# Designing a minibinder against an archaeal nucleotidyl transferase domain protein

The target is a polymerase nucleotidyl transferase domain-containing protein from Archaea.

Target sequence: MSLDYFKEEWERRINMLKNARQYLKVIKRVCVNEISAECKVILFGSVARGNYRLDSDVDVLVIVPNIKDEWDRSKISVKLHKAINAWDPFEIHVITPEEYKNWYSKFIDIWEEIT

Starting binder sequence: SLERLARLLEGSDLPPSDAFIVLPYYMYRRALRELGFASREAAIDFADLDEERREVARLLLGRIRRARRKIDRFPRRRRRRAERILREADRQ

Backbone model:
Amino acid sequence: MSLDYFKEEWERRINMLKNARQYLKVIKRVCVNEISAECKVILFGSVARGNYRLDSDVDVLVIVPNIKDEWDRSKISVKLHKAINAWDPFEIHVITPEEYKNWYSKFIDIWEEIT
Amino acid sequence: SLERLARLLEGSDLPPSDAFIVLPYYMYRRALRELGFASREAAIDFADLDEERREVARLLLGRIRRARRKIDRFPRRRRRRAERILREADRQ
């Protein structure tokens, strides 16, 4: 494994972490236009707190009403990753409003809605 | 069940940041099973999947591997706690 490969991957990650919100605005636009007009996108975790590290994820909630099953949920996640042409370091959690209210919100301290 | 997992996490002294590694890890494993994929990557015959199913399988397995690595790096007491919670949540 070459040092040039590690350097390129680290630079890519740093750039995406620094510019996470630009990517998330694309996610918001695609979700609203192609998935649900009621879509909400929330940045949370270390990027939202401002203390991310090189090995951090960009933690994103994408709240979509009327997810029918796990295929629907997974396909939406794949679609959004493709829309930004990026997988790592983004962790896109596609969830329902009920899942957010009942389970996810309890473990989130600092967050920012992407508009 | 997800409700049982959430309750166990709320009742634990795991910090919220660790809980938000454990909760999605459980969700991804459950999703893999519900979609009919083998629980181990080596058991999945990717050549037999259509493109859409391949993309979904790769997504879920990647998420599971990353979450597993994060849990493995928990301090010993927190890792043991997380493992106990996951086992308890899987019991029916």
């Amino acid at each position: 494994m070459s040092l040039d490969y590690f350097k390129e991957e680290w630079e890519r990650r740093i750039n995406m972490l620094k510019n996470a919100r630009q990517y998330l605005k694309v996610i918001k636009r695609v979700c609203v236009n192609e998935i649900s007009a009621e879509c909400k996108v929330i940045l949370f975790g270390s990027v939202a707190r401002g203390n991310y590290r090189l090995d951090s994820d960009v933690d994103v909630l994408v709240i979509v009403p009327n997810i029918k099953d796990e295929w629907d949920r997974s396909k939406i996640s794949v679609k959004l990753h493709k829309a930004i042409n990026a997988w790592d370091p983004f962790e896109i959690h596609v969830i329902t409003p009920e899942e957010y209210k009942n389970w996810y919100s309890k473990f989130i301290d600092i967050w920012e809605e992407i508009t | 069940s997800l409700e049982r997992l959430a309750r166990l996490l709320e009742g634990s002294d795991l910090p919220p940041s660790d809980a938000f590694i454990v909760l999605p890890y459980y969700m991804y494993r459950r999703a893999l099973r519900e979609l009919g994929f083998a629980s181990r990557e080596a058991a999945i015959d990717f050549a037999d999947l259509d493109e859409e199913r391949r993309e979904v399988a790769r997504l879920l397995l990647g998420r599971i591997r990353r979450a597993r690595r994060k849990i493995d790096r928990f301090p010993r007491r927190r890792r043991r706690r997380a493992e106990r919670i996951l086992r308890e949540a899987d019991r029916q």

However plausible they seem, all structures and binding effects here are computed predictions, not measurements.

1. The first candidate carries Ala31Leu in the binder's second helix, where alanine rests against target Glu70. Predicted affinity is far lower than for the starting design, which remains the running best. Leucine still meets Glu70, but binder Leu23 loses target Phe107, and binder Arg66 loses some of its contact with the target's Asp55 to Asp57 loop. Such distant losses suggest that the larger side chain lacks room and shifts the whole binder.

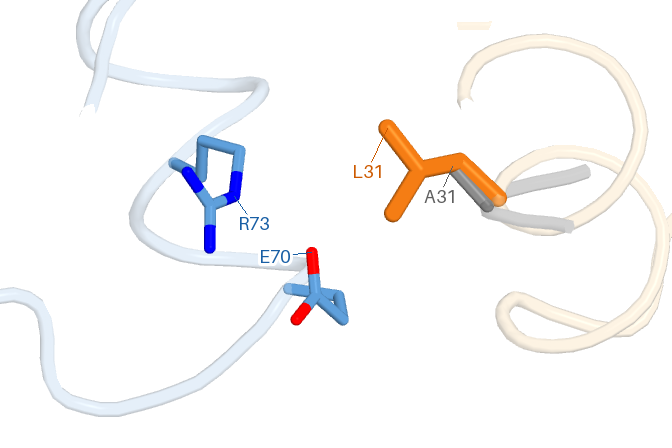
Ala31Leu near target Glu70 and Arg73, with the old side chain in gray, the new one in orange and target residues in blue. The close-ups each come from a single predicted structure, whose polar contacts are dashed; a bond that most other predictions lack is treated as absent in the text.

2. Arg73Asp reverses a charge in the binder's third helix, where the arginine only grazes target Asp55. The substitution is predicted to be neutral and is not kept. Aspartate finds no lasting partner on the target, so this position probably lies too far out for its charge to matter.

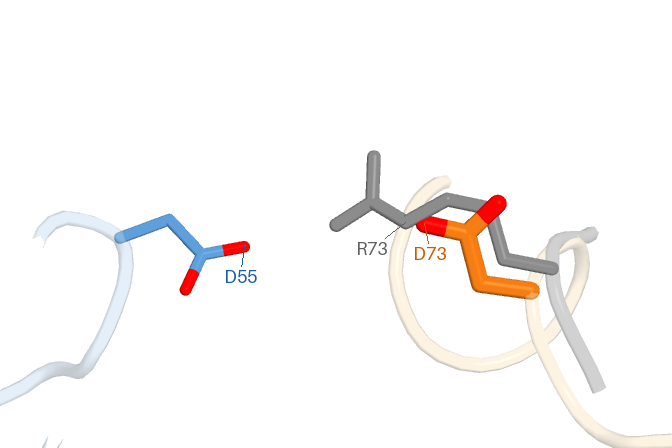
Binder substitution Arg73Asp beside target Asp55.

3. Leu2Met alters the start of the binder's first helix, where leucine lies against target Trp103. It is predicted to improve binding, and this candidate becomes the running best. Methionine keeps the same partner, while binder Glu10 loses its contact with target Phe107. No new contact accounts for the gain, though a flexible, unbranched side chain with a polarizable sulfur may fit the indole ring better.

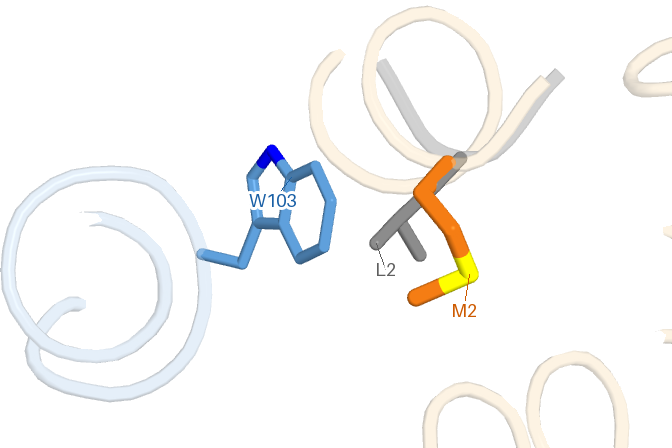
Leu2Met and target Trp103.

4. In the binder's third helix, Val56Tyr replaces a valine that sits against target Trp71 and Ser74. This is expected to hurt binding severely, so valine stays. Tyrosine touches target Ser74 and Val78 but gives up Trp71. The likely trouble is size: a compact side chain fits against this target helix, whereas a phenol ring must find room elsewhere.

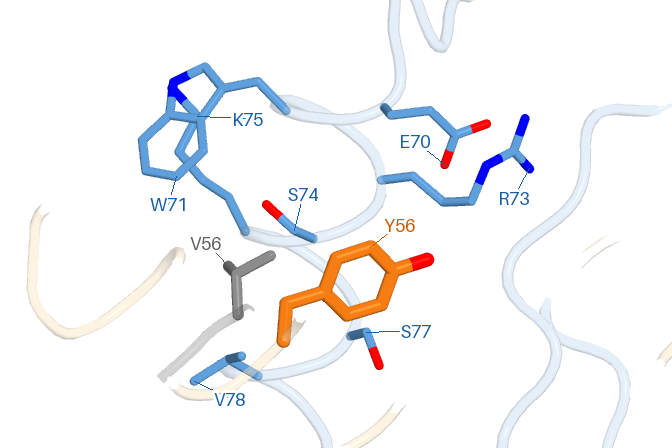
Val56Tyr along the target helix bearing Trp71, Ser74 and Val78.

5. Arg66Lys exchanges one positive residue for another in the third helix. The arginine lies against target Asp57 in a salt bridge, hydrogen-bonds to the backbone of target Asp55, and sits near the like charge of target Arg13. Predicted affinity hardly moves, and the running best stands. Lysine, still near Arg13, loses the backbone bond but forms salt bridges with target Asp57 and Asp88, plausibly an even trade.

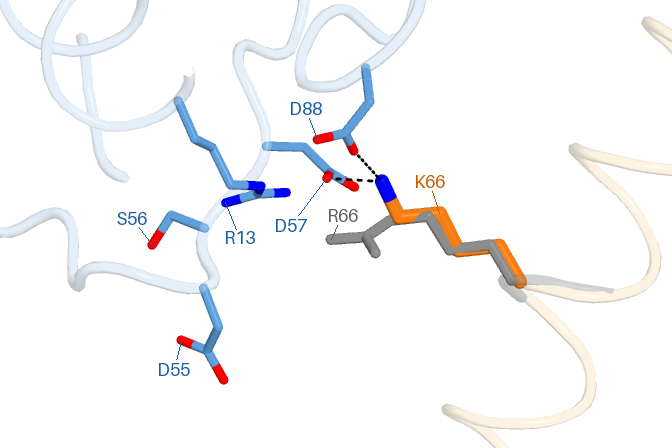
Arg66Lys among target Arg13, Asp55, Asp57 and Asp88.

6. Glu52Asp shortens an acidic side chain in the third helix that contacts target Trp71 and Lys75. The predicted effect is neutral, and glutamate is retained. Aspartate keeps both neighbors and adds a salt bridge to Lys75. Exposed ion pairs often yield little because water already solvates both charges well, which may be the case here.

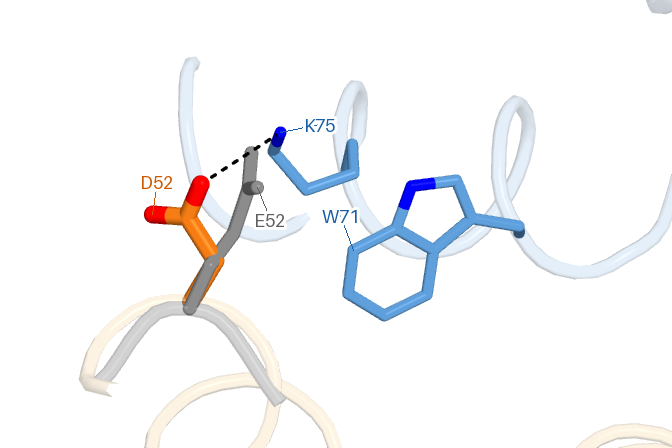
Glu52Asp with target Trp71 and Lys75.

7. Arg66Asn removes the binder charge that pairs with target Asp57 and lies close to target Arg13. It is expected neither to help nor to hurt, and is set aside. Asparagine makes only a hydrogen bond to Asp57. Relief from repulsion by Arg13 may offset the lost attraction, or this polar patch may simply contribute little.

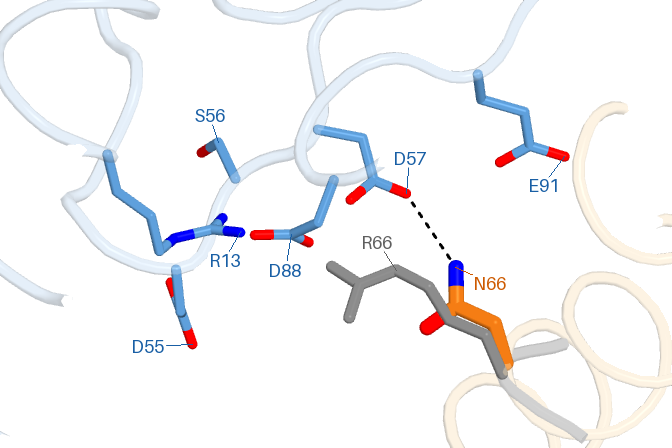
Arg66Asn surrounded by target Arg13, Asp55, Asp57, Asp88 and Glu91.

8. Leu60Met changes a third-helix residue that has only glancing contact with target Ser74. Predicted affinity is lower, so leucine stays. Methionine is just as marginal at Ser74, but other binder residues rearrange. Arg63 loses its hydrogen bond to target His81, and Arg66 leaves target Arg13 and the Asp55 backbone while gaining a salt bridge to target Glu91. The effect seems indirect, perhaps because leucine helps set the position of its helix.

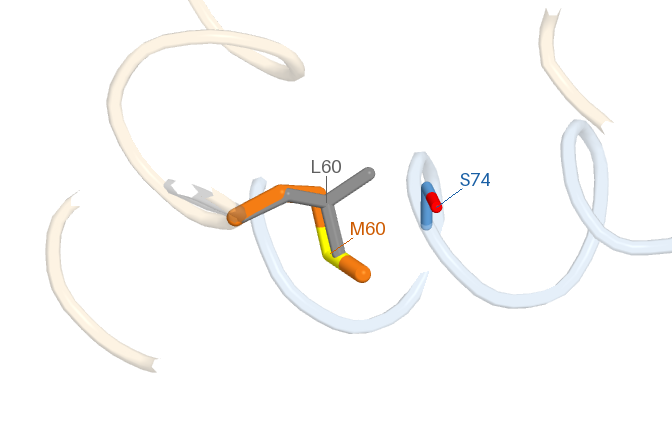
Leu60Met near target Ser74.

9. Glu55Gln neutralizes a third-helix glutamate that leans on target Val78 and forms a salt bridge with target Lys82. Binding is predicted to stay about the same, and the running best is unchanged. Glutamine preserves the Val78 contact and hydrogen-bonds to Lys82, which suggests that the charge is dispensable.

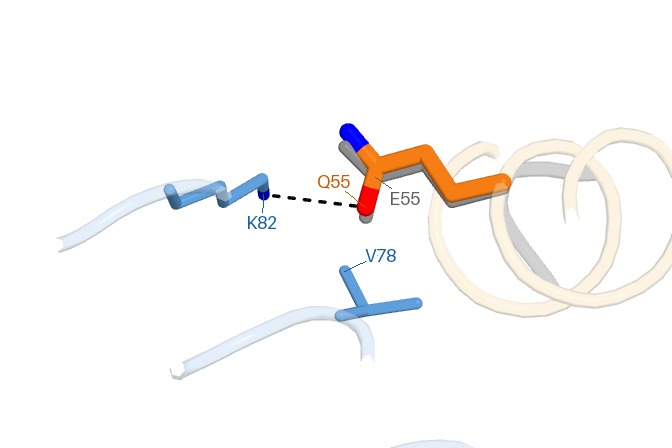
Glu55Gln facing target Val78 and Lys82.

10. Leu9Ile swaps isomers in the first helix, where leucine contacts target Phe107. The substitution is predicted to be deleterious and is dropped. Isoleucine still reaches Phe107, but binder Phe20 loses target His93, and binder Leu23 loses target Trp103 and Phe107. Isoleucine branches right beside the backbone, and bulk at that point may disturb how the first two helices settle around the target's aromatic residues.

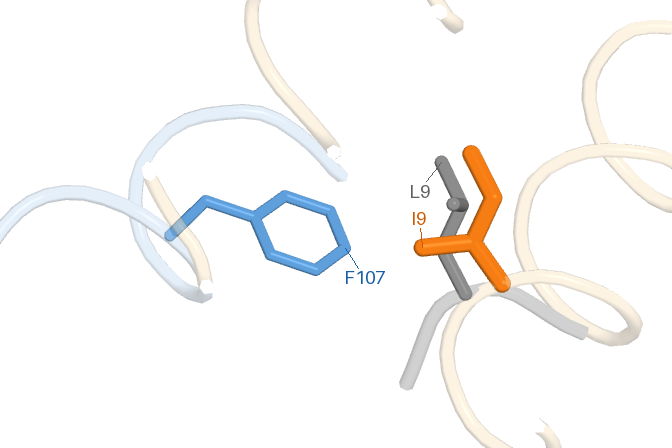
Leu9Ile next to target Phe107.

11. Glu55Ala cuts the binder side chain that meets target Val78 and Lys82 down to a methyl group. Predicted affinity is essentially unchanged, and glutamate remains. Alanine touches Val78 but not Lys82, while binder Tyr28 gains close contact with target Glu91. Together with the glutamine result, this implies that the link to Lys82 adds little.

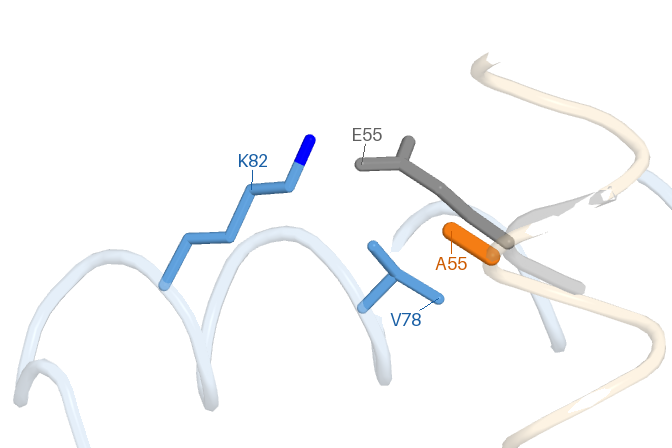
Glu55Ala with target Val78 and Lys82.

12. Glu3Gln removes a charge from the first helix at a residue that just brushes target Trp103. It is predicted to be neutral and is not carried forward. Glutamine makes the same faint contact, so the target probably senses little difference between acid and amide.

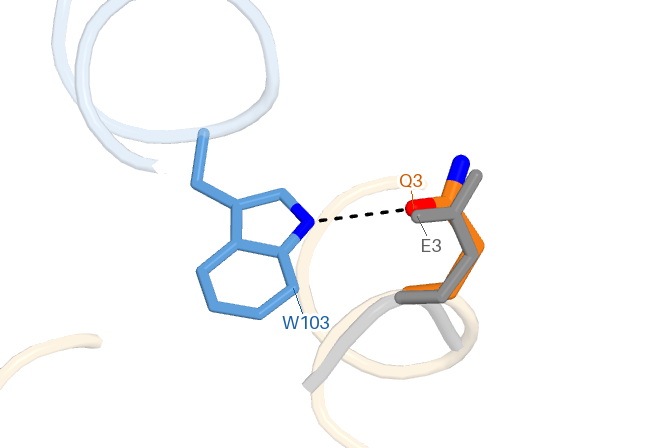
Glu3Gln beside target Trp103.

13. Arg73Tyr puts an aromatic ring in place of the binder arginine that skims target Asp55. No real change in affinity is predicted, and the running best holds. Like aspartate before it, tyrosine forms no stable contact, consistent with a position outside the working interface.

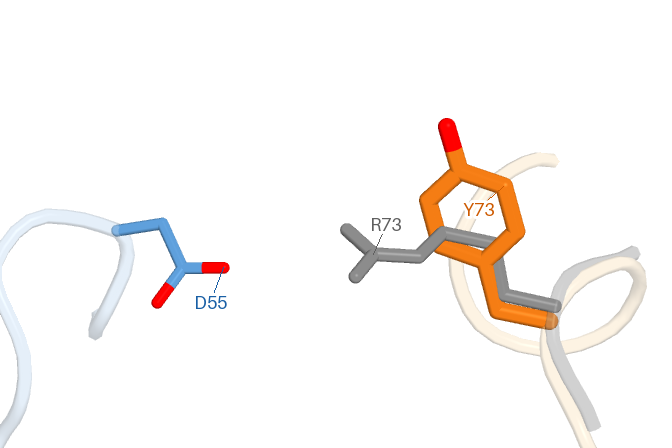
Binder substitution Arg73Tyr near target Asp55.

14. Phe20Met replaces a second-helix ring nestled among target Phe44, His93, Tyr104, Phe107 and Ile108. Predicted affinity is higher, and the candidate, which also carries Leu2Met, becomes the running best. Methionine keeps all those partners except His93, and binder Glu10 regains target Phe107. A flexible hydrophobic chain may follow the shape of this largely aromatic pocket with less strain than a rigid ring.

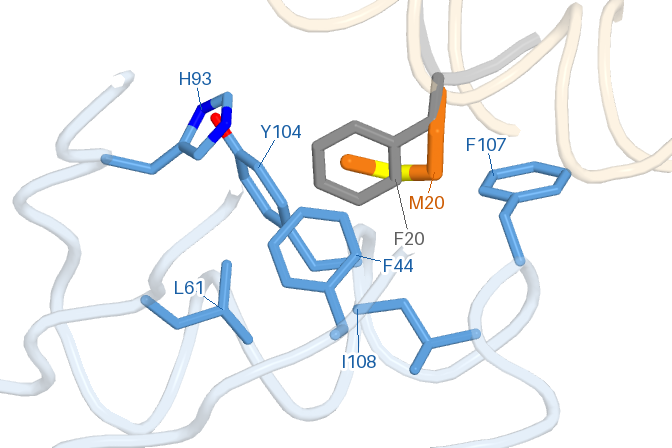
Phe20Met among target Phe44, Leu61, His93, Tyr104, Phe107 and Ile108.

15. Ala19Phe enlarges the neighboring binder residue, whose methyl group touches target Phe107. This is predicted to impair binding, so alanine is kept. The new ring also contacts Phe107, but binder Leu9 loses that residue and binder Glu10 no longer lies against target Lys106. The added bulk probably crowds the first helix away from this target loop.

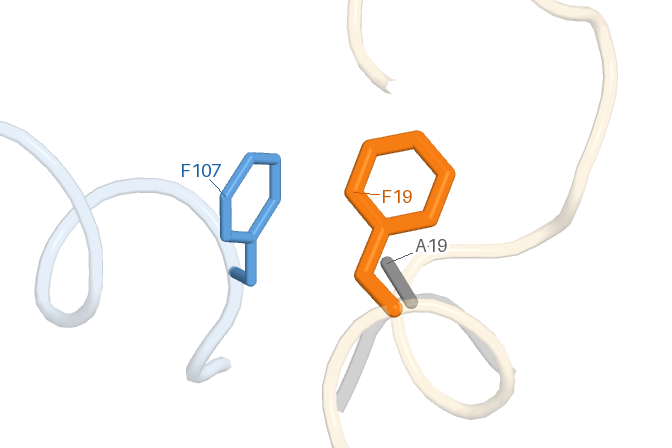
Ala19Phe and target Phe107.

16. Glu3Asp shortens a first-helix residue that, in the running best, now rests on target Trp103. The candidate is predicted to bind about equally well and is not adopted. Aspartate exchanges that contact for a hydrogen bond to the tryptophan. Since glutamine is also tolerated, the position seems to accept various polar side chains.

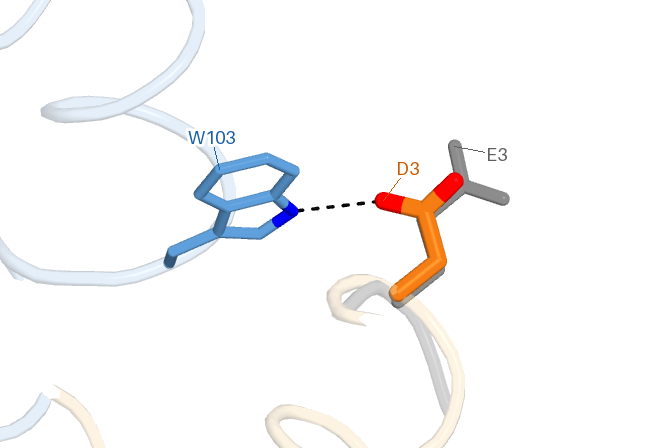
Glu3Asp next to target Trp103.

17. Pro16Arg replaces the proline at the start of the second helix, another neighbor of target Phe107. The prediction is neutral, leaving proline in place. Arginine maintains the Phe107 contact, perhaps through its aliphatic stem, and its charge gains no salt bridge.

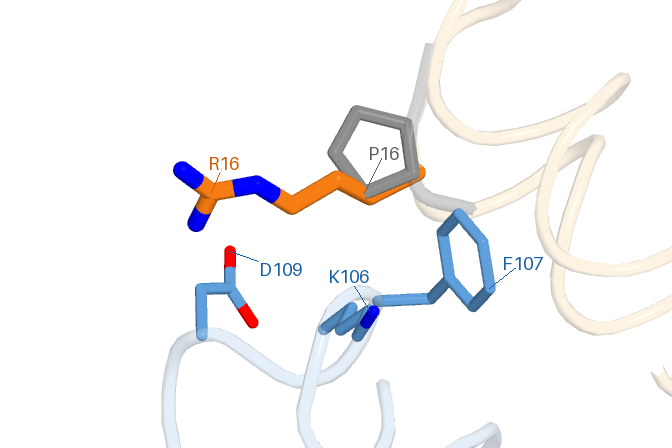
Pro16Arg near target Lys106, Phe107 and Asp109.

18. Glu52Met puts a hydrophobic chain where the binder's glutamate touches target Trp71. Predicted affinity stays level, and the substitution is not kept. Methionine spreads across target Trp71, Lys75 and Val78. The wider contact may be too exposed to repay the cost of ordering a flexible side chain.

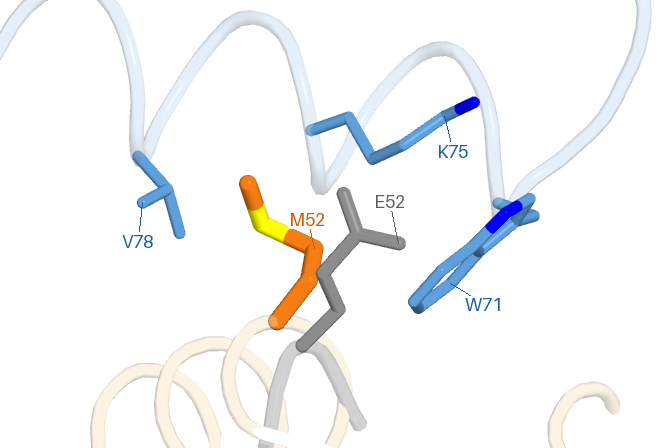
Glu52Met alongside target Trp71, Lys75 and Val78.

19. Leu9Ala trims the first-helix leucine that lies against target Phe107. It is predicted to be neutral, so the running best keeps leucine. Alanine still touches Phe107, binder Ala6 joins it there, and binder Glu3 contacts and hydrogen-bonds to target Asn102. Meanwhile binder Leu23 and Met27 lose target Tyr104, and binder Arg63 loses its bond to target His81. Gains and losses may cancel. That alanine is tolerated where isoleucine is not suggests that shape near the backbone matters more here than hydrophobic bulk.

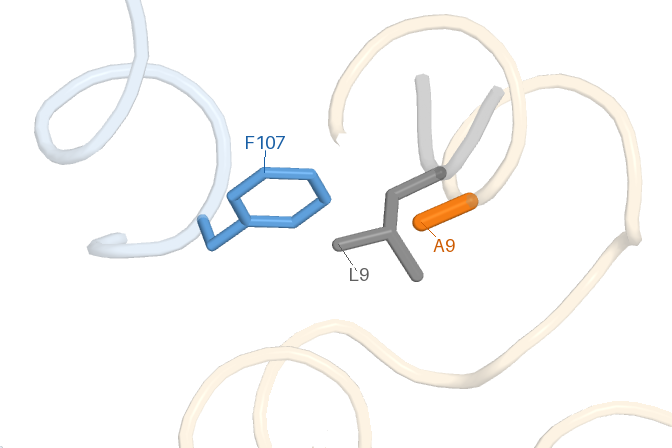
Leu9Ala beside target Phe107.

The best design overall carries Leu2Met/Phe20Met. Its predicted affinity is far higher than that of the starting design, and its interface is modelled with confidence.

Final binder sequence: SMERLARLLEGSDLPPSDAMIVLPYYMYRRALRELGFASREAAIDFADLDEERREVARLLLGRIRRARRKIDRFPRRRRRRAERILREADRQ

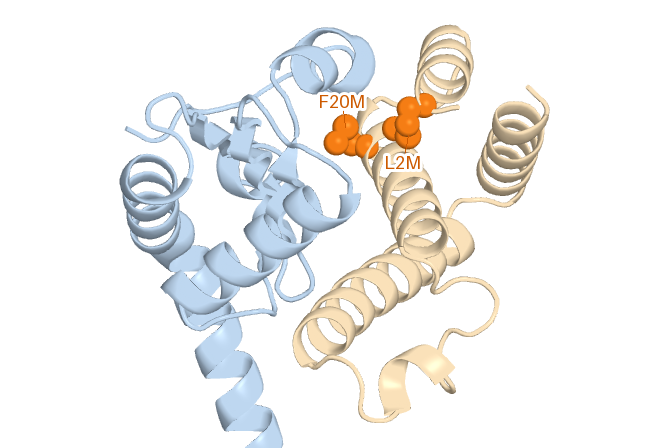
The final complex, with the target in pale blue, the binder in pale orange and the substituted side chains, Met2 and Met20, as orange spheres.

The predictions favor a binder that fits closely around the target's aromatic patch of Trp103, Tyr104 and Phe107. Methionine is preferred to leucine at binder position 2, against Trp103, and to phenylalanine at position 20, in the pocket that also includes target Phe44 and Ile108. Each substitution is predicted to be beneficial at its own step. Around them, the binder does well with a small residue at 19 and leucine or alanine at 9, while its Leu23 spans the patch.

Along the target helix running from Glu70 to Val78, the predictions favor the binder's compact Ala31 and Val56, with Leu60 left in place. Binder Tyr28 hydrogen-bonds to target Glu91 and His93, and binder Arg63 to target His81 and the Phe90 backbone, although neither position is tested directly. Binder positions 3, 16, 52, 55, 66 and 73 tolerate the substitutions tried, and adding or removing a salt bridge among them makes little predicted difference.

The main thing to avoid is extra bulk where a small binder residue already meets the target: leucine at 31 and tyrosine at 56 are expected to hurt greatly, and phenylalanine at 19 to hurt as well. Even the conservative choices of isoleucine at 9 and methionine at 60 are predicted to impair binding.